# Substitutions in a minibinder against Campylobacter UPF0237 protein B9N61_06780

The target is the UPF0237 protein B9N61_06780 from Campylobacter.

Target sequence: MKAIVTVVGKDRVGIVAGVSAKLSELGLNIDDISQTILDEFFTMMAVVSSDENKDFTALRAELNELGESLKVKINIQSSAIFDAMHTI

Starting binder sequence: SPERIRRTLEEMGRVYRALVPEIVAQNLETYKEARPDASEEQKEEFAESVRRMFAHFRRFLVREFLRNQ

Predicted complex (target, then binder):
Amino acid sequence: MKAIVTVVGKDRVGIVAGVSAKLSELGLNIDDISQTILDEFFTMMAVVSSDENKDFTALRAELNELGESLKVKINIQSSAIFDAMHTI
Amino acid sequence: SPERIRRTLEEMGRVYRALVPEIVAQNLETYKEARPDASEEQKEEFAESVRRMFAHFRRFLVREFLRNQ
């Protein structure tokens, strides 16, 4: 299973650490990460993976709750390109 | 086989191009929720940032595919 996690919000101390810790608790490995800051707004995208099938509804609920705590918006989405790569 | 590799890369490119607008739109919705006061210029700058970051991830995935052949 592979997915893309997106985080957007004001740049605050501990956002990357908090998101990374939550992803680890959810059993997701971070395979790659990219981040940028524009006018104090932080954007992060991460490719995450797991050997297990995951319930995306449950993952979104957990990540939404974390986003409220960190005052950022967090989304997780599957990508058809990952599915094509996985089949190969 | 070089032919299978070429066809796989072509298919990956086609899927990528079909998905980019959806990925940008979904991330832009996340951005707008975080910053409801953003100007149209700021939204376009963010959308372009998303395109660049996703192009980076796509290049990484292609490179990993080729390395495993």

All structures and binding outcomes here come from computation rather than measurement.

1. Following F57Q, how does predicted binding compare with that of the starting design, the first reference? It is comparable, and the reference stays. Glutamine replaces an aromatic ring in the binder's second helix, but neither design is placed reliably on the target, so their contacts cannot be compared.

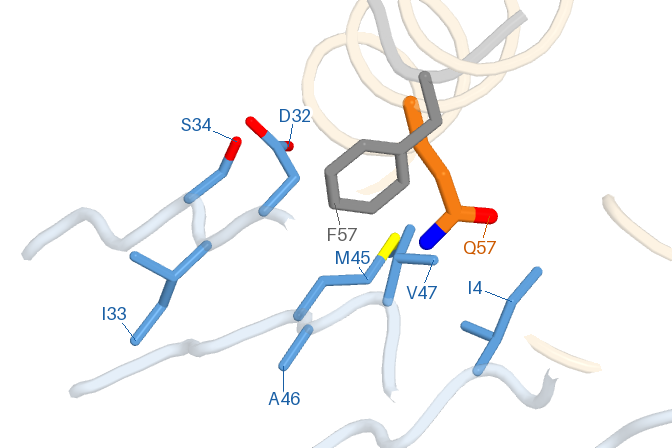
F57Q, with the old side chain gray, the new one orange, and target residues including I4, M45 and V47 blue. Only one of the repeated predictions is pictured each time, with dashes for its possible hydrogen bonds; the text counts only contacts that most of the models share.

2. Does M53N improve the binder's predicted affinity? No, it holds steady, and M53 stays. In the second helix, asparagine hydrogen-bonds to target S34 and T36 and rests against target M45. The reference has no dependable pose for comparison, and these contacts bring no evident advantage.

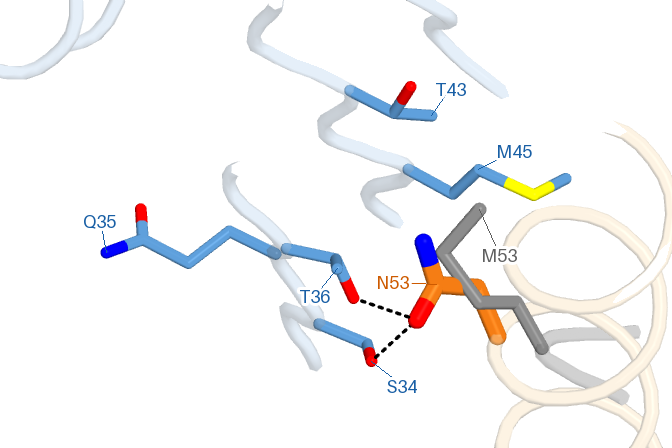
M53N beside target S34, T36 and M45.

3. Does V15A/E45R make the binder less effective? No, it is predicted to bind more effectively and becomes the reference. A previously uncertain pose is now defined: first-helix A15 fits against target A80 and I81, while second-helix R45 forms a salt bridge with target D39. A smaller side chain and a complementary charge may both help, but neither is tested alone.

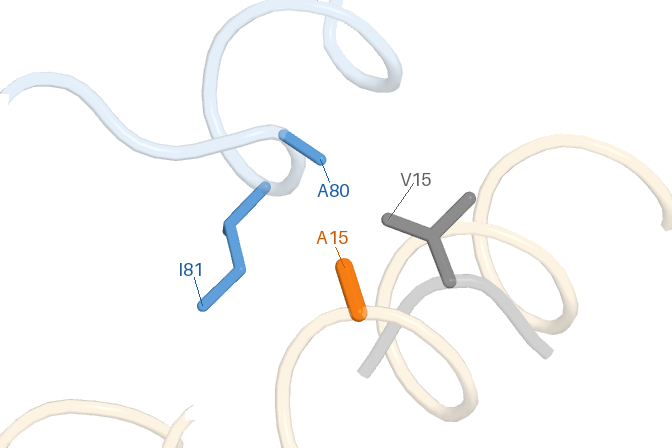
V15A beside target A80 and I81.

4. Does Y31R help, hurt or make no difference? It hurts predicted binding and is dropped. Y31, in the binder's first helix, lies against target F41, whereas the arginine mutant has no reliable pose. A flexible, charged side chain probably makes a poor partner for that aromatic ring.

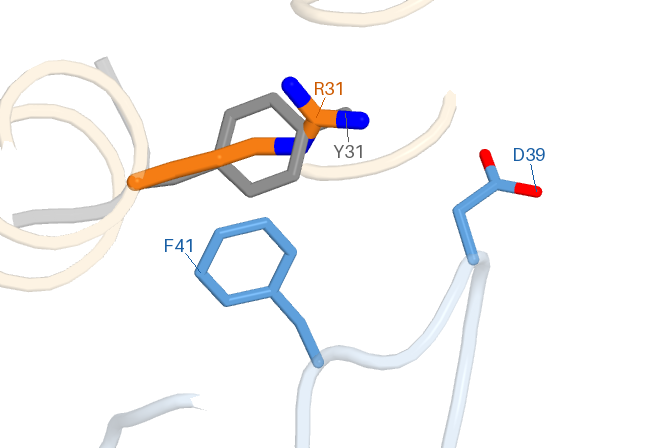
Y31R near target D39 and F41.

5. F57P: keep or toss? Toss, as predicted binding worsens. The binder's F57 covers I4, M45 and V47 on the target's strands, and with proline the placement becomes uncertain. Proline lacks a backbone amide hydrogen, so it may disrupt the second helix as well as reduce hydrophobic coverage.

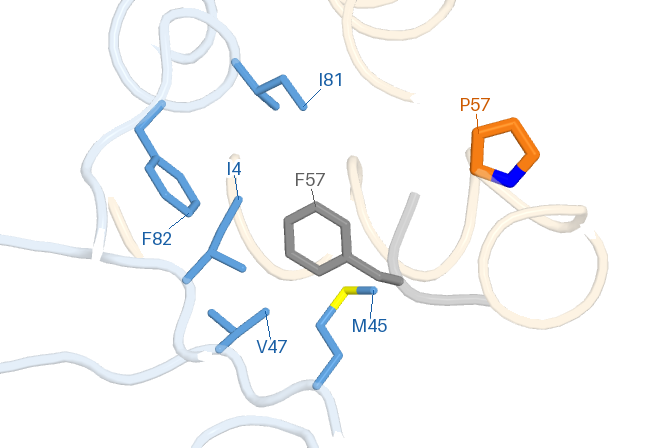
F57P laid onto the earlier design's pose, near target I4, M45 and V47.

6. How does I23S compare with the reference? It is predicted to bind worse, so I23 stays. This first-helix isoleucine only grazes target T6 and Q77, and serine grazes Q77 alone. Binder F46 gains target V8, but binder N27, M53 and L61 lose target V8, Q35 and V47, respectively. Isoleucine may therefore support the interface indirectly.

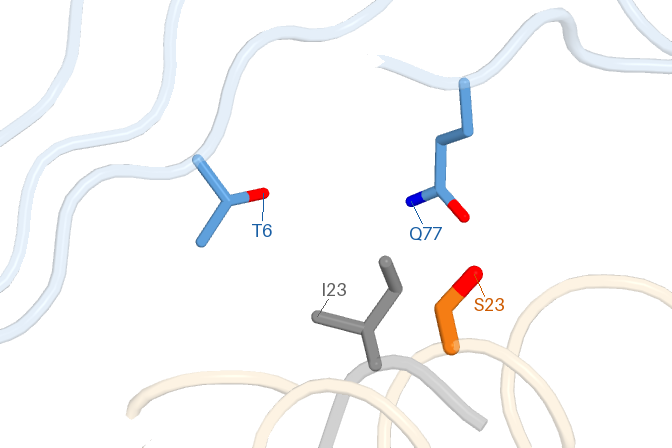
I23S beside target T6 and Q77.

7. Can you tell whether E11Q improves affinity? Predicted affinity is steady, and the reference stands. First-helix E11 brushes target A84, and glutamine brushes target T87 too. Binder H56 loses its hydrogen bond to target D32, but neither that bond nor the charge at position 11 seems important.

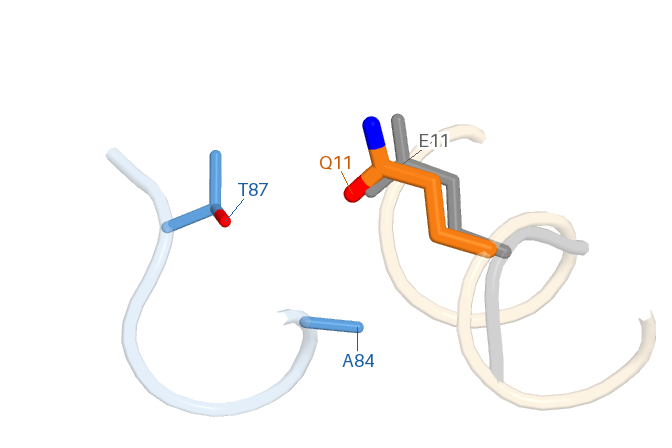
E11Q near target A84 and T87.

8. Does T8V/M12V render the binder less effective? Yes, computed binding is weaker, and both substitutions are dropped. In the first helix, position 8 trades light contact with target A84 and M85 for a touch on I88. V12 loses methionine's packing on target I81 and M85, and other contacts shift. Valine may be too short at position 12, though T8V could share the blame.

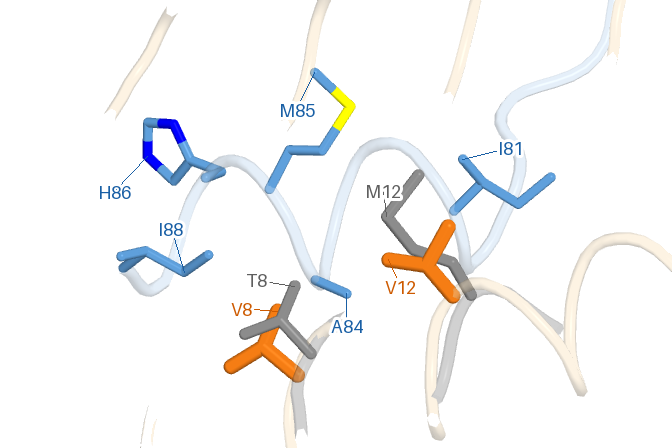
T8V/M12V with target I81, A84, M85 and I88.

9. Is F57L helpful, harmful or neutral? It helps predicted binding and joins the reference. Phenylalanine contacts target I4, M45 and V47, while leucine in this model retains M45. Binder R4 gains a hydrogen bond to the backbone of target I88, and binder H56 loses its bond to target D32. Leucine may fit more comfortably while staying hydrophobic, but the contacts do not clearly explain the gain.

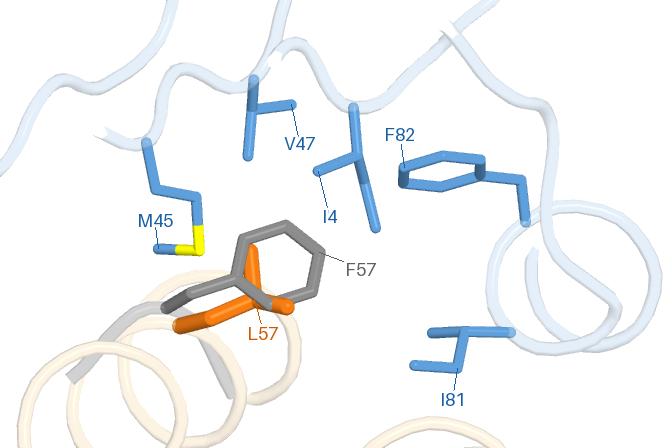
F57L beside target I4, M45 and V47.

10. Should Y31L be kept or tossed? Tossed, because modelled binding is far worse. Leucine still meets target F41, but binder F46 loses its own contact with that ring, and binder R4 loses its bond to target I88. Since arginine also fares poorly here, tyrosine's ring may organize an aromatic cluster.

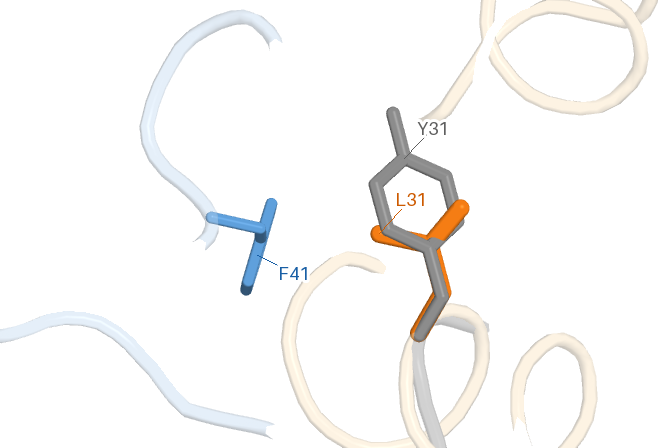
Y31L beside target F41.

11. After R58F, how does the binder compare with the reference? It is predicted to bind far better and becomes the new reference. In the second helix, arginine makes no consistent target contact, whereas phenylalanine settles against target I81. Covering this nonpolar side chain apparently outweighs the contacts that binder R4, F54 and F65 lose with target I88, I4 and M85, respectively.

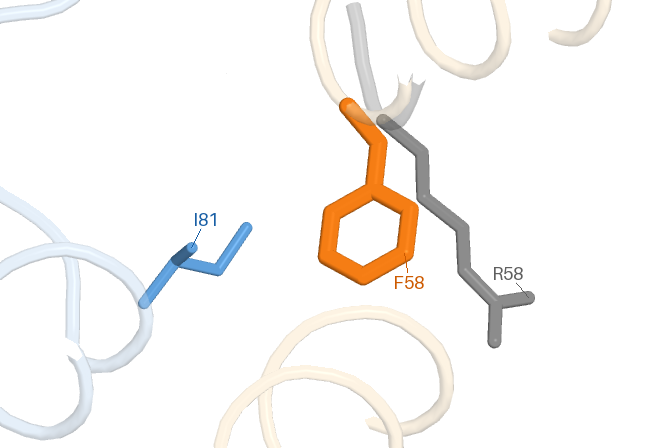
R58F beside target I81.

12. Does M12L/R59E raise affinity? No, predicted affinity drops sharply, and neither substitution is kept. Binder position 12 moves from target A84 and M85 to I81 and M85, and binder T8 gains target I88. Second-helix position 59 has no lasting target contact with either charge. These contacts do not explain the drop or show which substitution causes it.

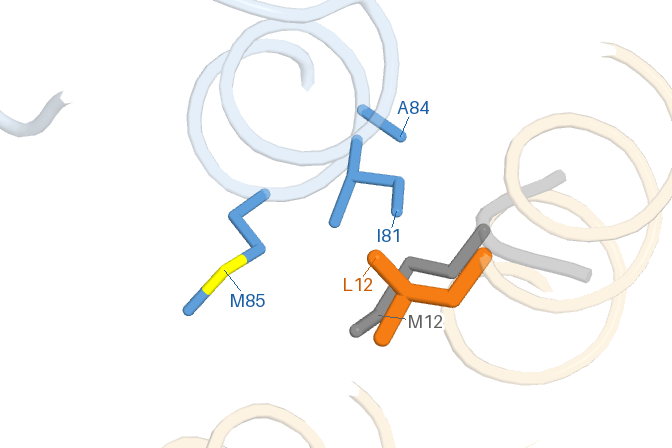
M12L with target I81, A84 and M85.

13. Does F58I leave the binder less effective? Yes, it is predicted to be far less effective, so F58 stays. Isoleucine also contacts target I81, but binder Y16 no longer does. Hydrophobicity alone seems insufficient: the broad ring may support its neighbors in a way that a smaller, β-branched side chain cannot.

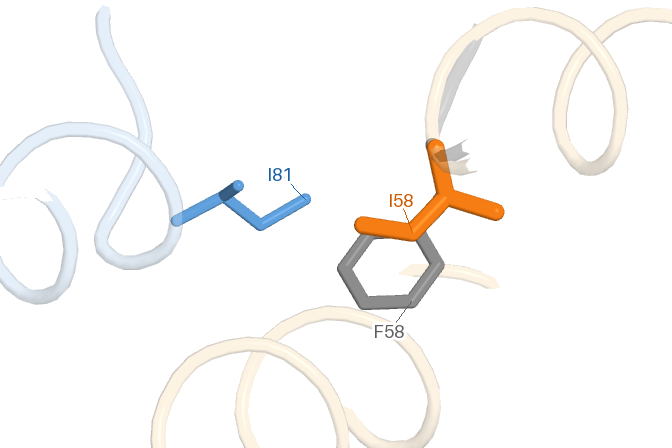
F58I beside target I81.

14. How would you rate R35M: helpful, harmful or neutral? It is neutral for predicted binding and is not carried forward. In the binder's loop, methionine preserves arginine's packing against target F41 but loses its hydrogen bond to the backbone of target D39. That bond may be dispensable, or offset by a new one between binder H56 and target S34.

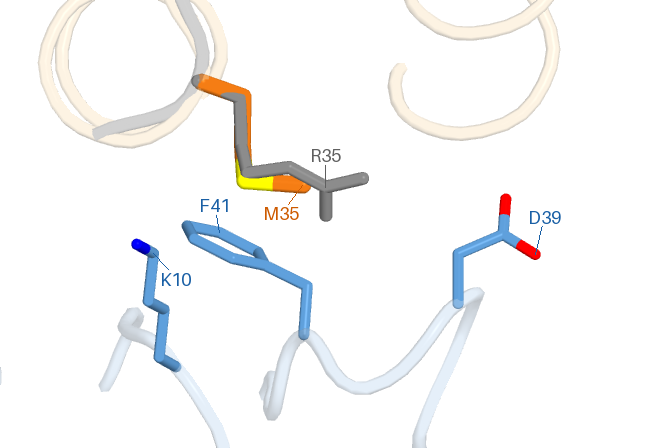
R35M near target K10, D39 and F41.

15. F65L: keep or toss, as far as binding goes? Either would do, since predicted binding is about the same, and the reference retains F65. Near the end of the second helix, phenylalanine skims target M85, while leucine leans on target I88. Binder T8 and M12 gain target I88 and I81, respectively, without evident benefit.

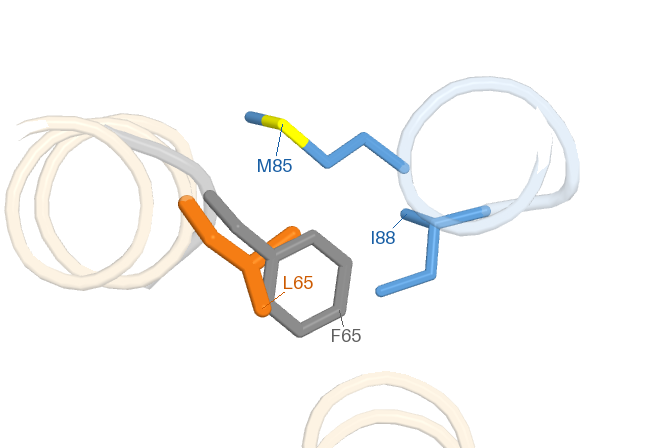
F65L near target M85 and I88.

16. With Y16L/A34L, how does binding compare with the reference? It is expected to be far worse, and the mutant is set aside. In the first helix, L16 preserves contact with target I81, and L34 keeps target F41 while adding G9. However, binder M53 loses target M44 and M45, and binder L57 loses target I4, which it reaches in the current reference. Either size change could displace the second helix.

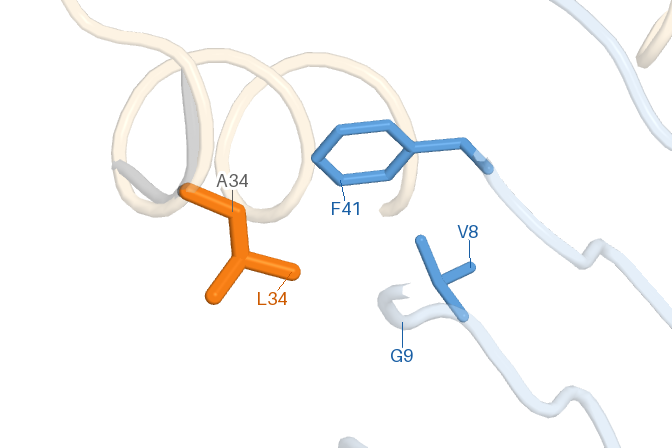
A34L with target V8, G9 and F41.

17. Would you say T8A/T30L improves affinity? No, computed affinity falls steeply, and the reference stands. In the first helix, position 8 goes from brushing target A84, M85 and T87 to brushing only A84, while L30 keeps threonine's contacts with target V8 and K73. Binder N27 loses target V8, and binder M53 loses target M44 and M45. These losses may outweigh the gains, including a salt bridge from binder E33 to target K73, though neither substitution is isolated.

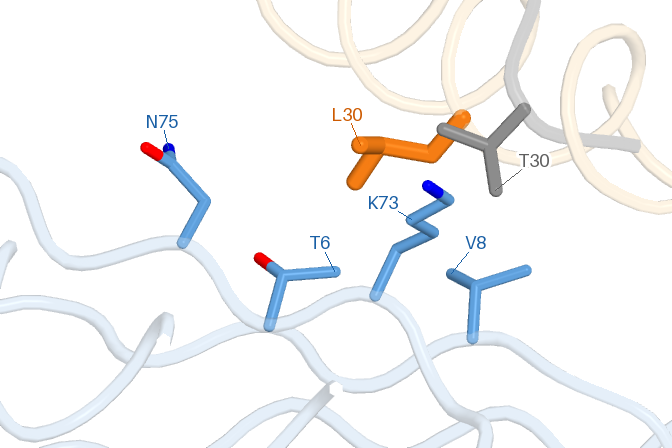
T30L beside target V8 and K73.

18. Is the binder less effective with R45M/F58V? Yes, predicted binding is far weaker, and both are discarded. Binder M45 keeps contact with target L38 but cannot form the salt bridge to target D39. Binder V58 scarcely reaches target I81, which binder Y16 also loses amid other shifts. This resembles F58I, although the missing charge may contribute too.

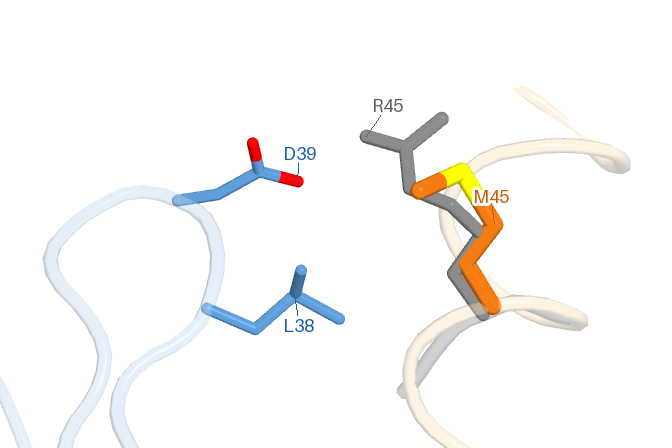
R45M beside target L38 and D39.

19. Does F46I/L61V help, hurt or leave binding alone? It greatly hurts predicted binding and is not kept. In the second helix, position 46 holds target F41 but swaps V8 for L38, while position 61 holds target F82 and M85 but loses V47. Binder V50 gains target M45, and binder R35 loses target F41. Smaller, β-branched residues may fit less well or weaken the helix, but their separate effects are unknown.

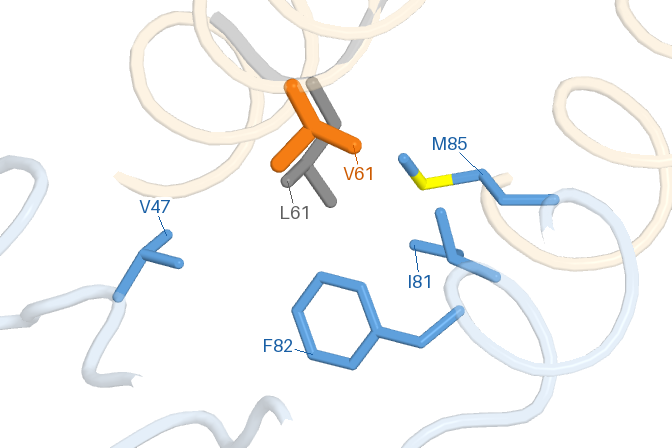
L61V with target V47, F82 and M85.

The best design overall carries V15A/E45R/F57L/R58F. It has a confidently modelled interface and is predicted to bind far better than the start.

Final binder sequence: SPERIRRTLEEMGRAYRALVPEIVAQNLETYKEARPDASEEQKERFAESVRRMFAHLFRFLVREFLRNQ

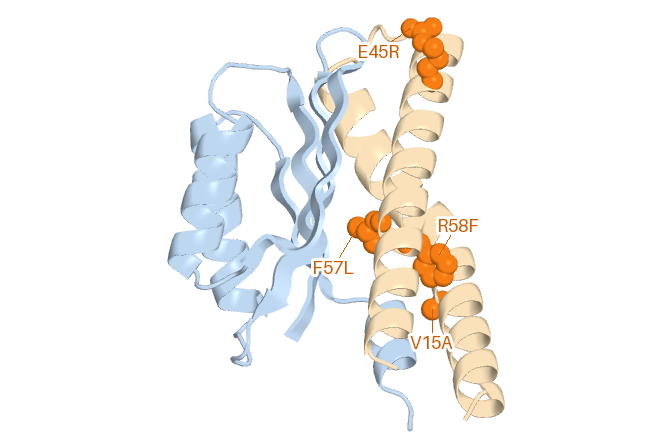
The whole final complex, with the target pale blue, the binder pale orange and side chains that differ from the start as orange spheres.

The predictions favor a largely hydrophobic binder face with well-matched shapes. Against the target's helical A80, I81, A84 and M85, they favor a long methionine at binder position 12, a small alanine at 15, and aromatic rings at 16 and 58. The evidence is strongest for F58, since the others change only alongside another substitution.

Over the target's strands, binder M53, F54, L57, F60 and L61 cover the area around target M45 and V47, with leucine preferred to phenylalanine at 57. Binder N27 and T30 meet target V8. Binder Y31, A34, R35 and F46 surround target F41, and the ring at 31 appears especially valuable. A positive side chain at binder position 45 complements target D39.

The predictions tolerate E11Q, R35M and F65L. They disfavor proline at binder position 57, arginine or β-branched residues at 58, arginine or leucine at 31, and serine at 23, even though the isoleucine there hardly meets the target.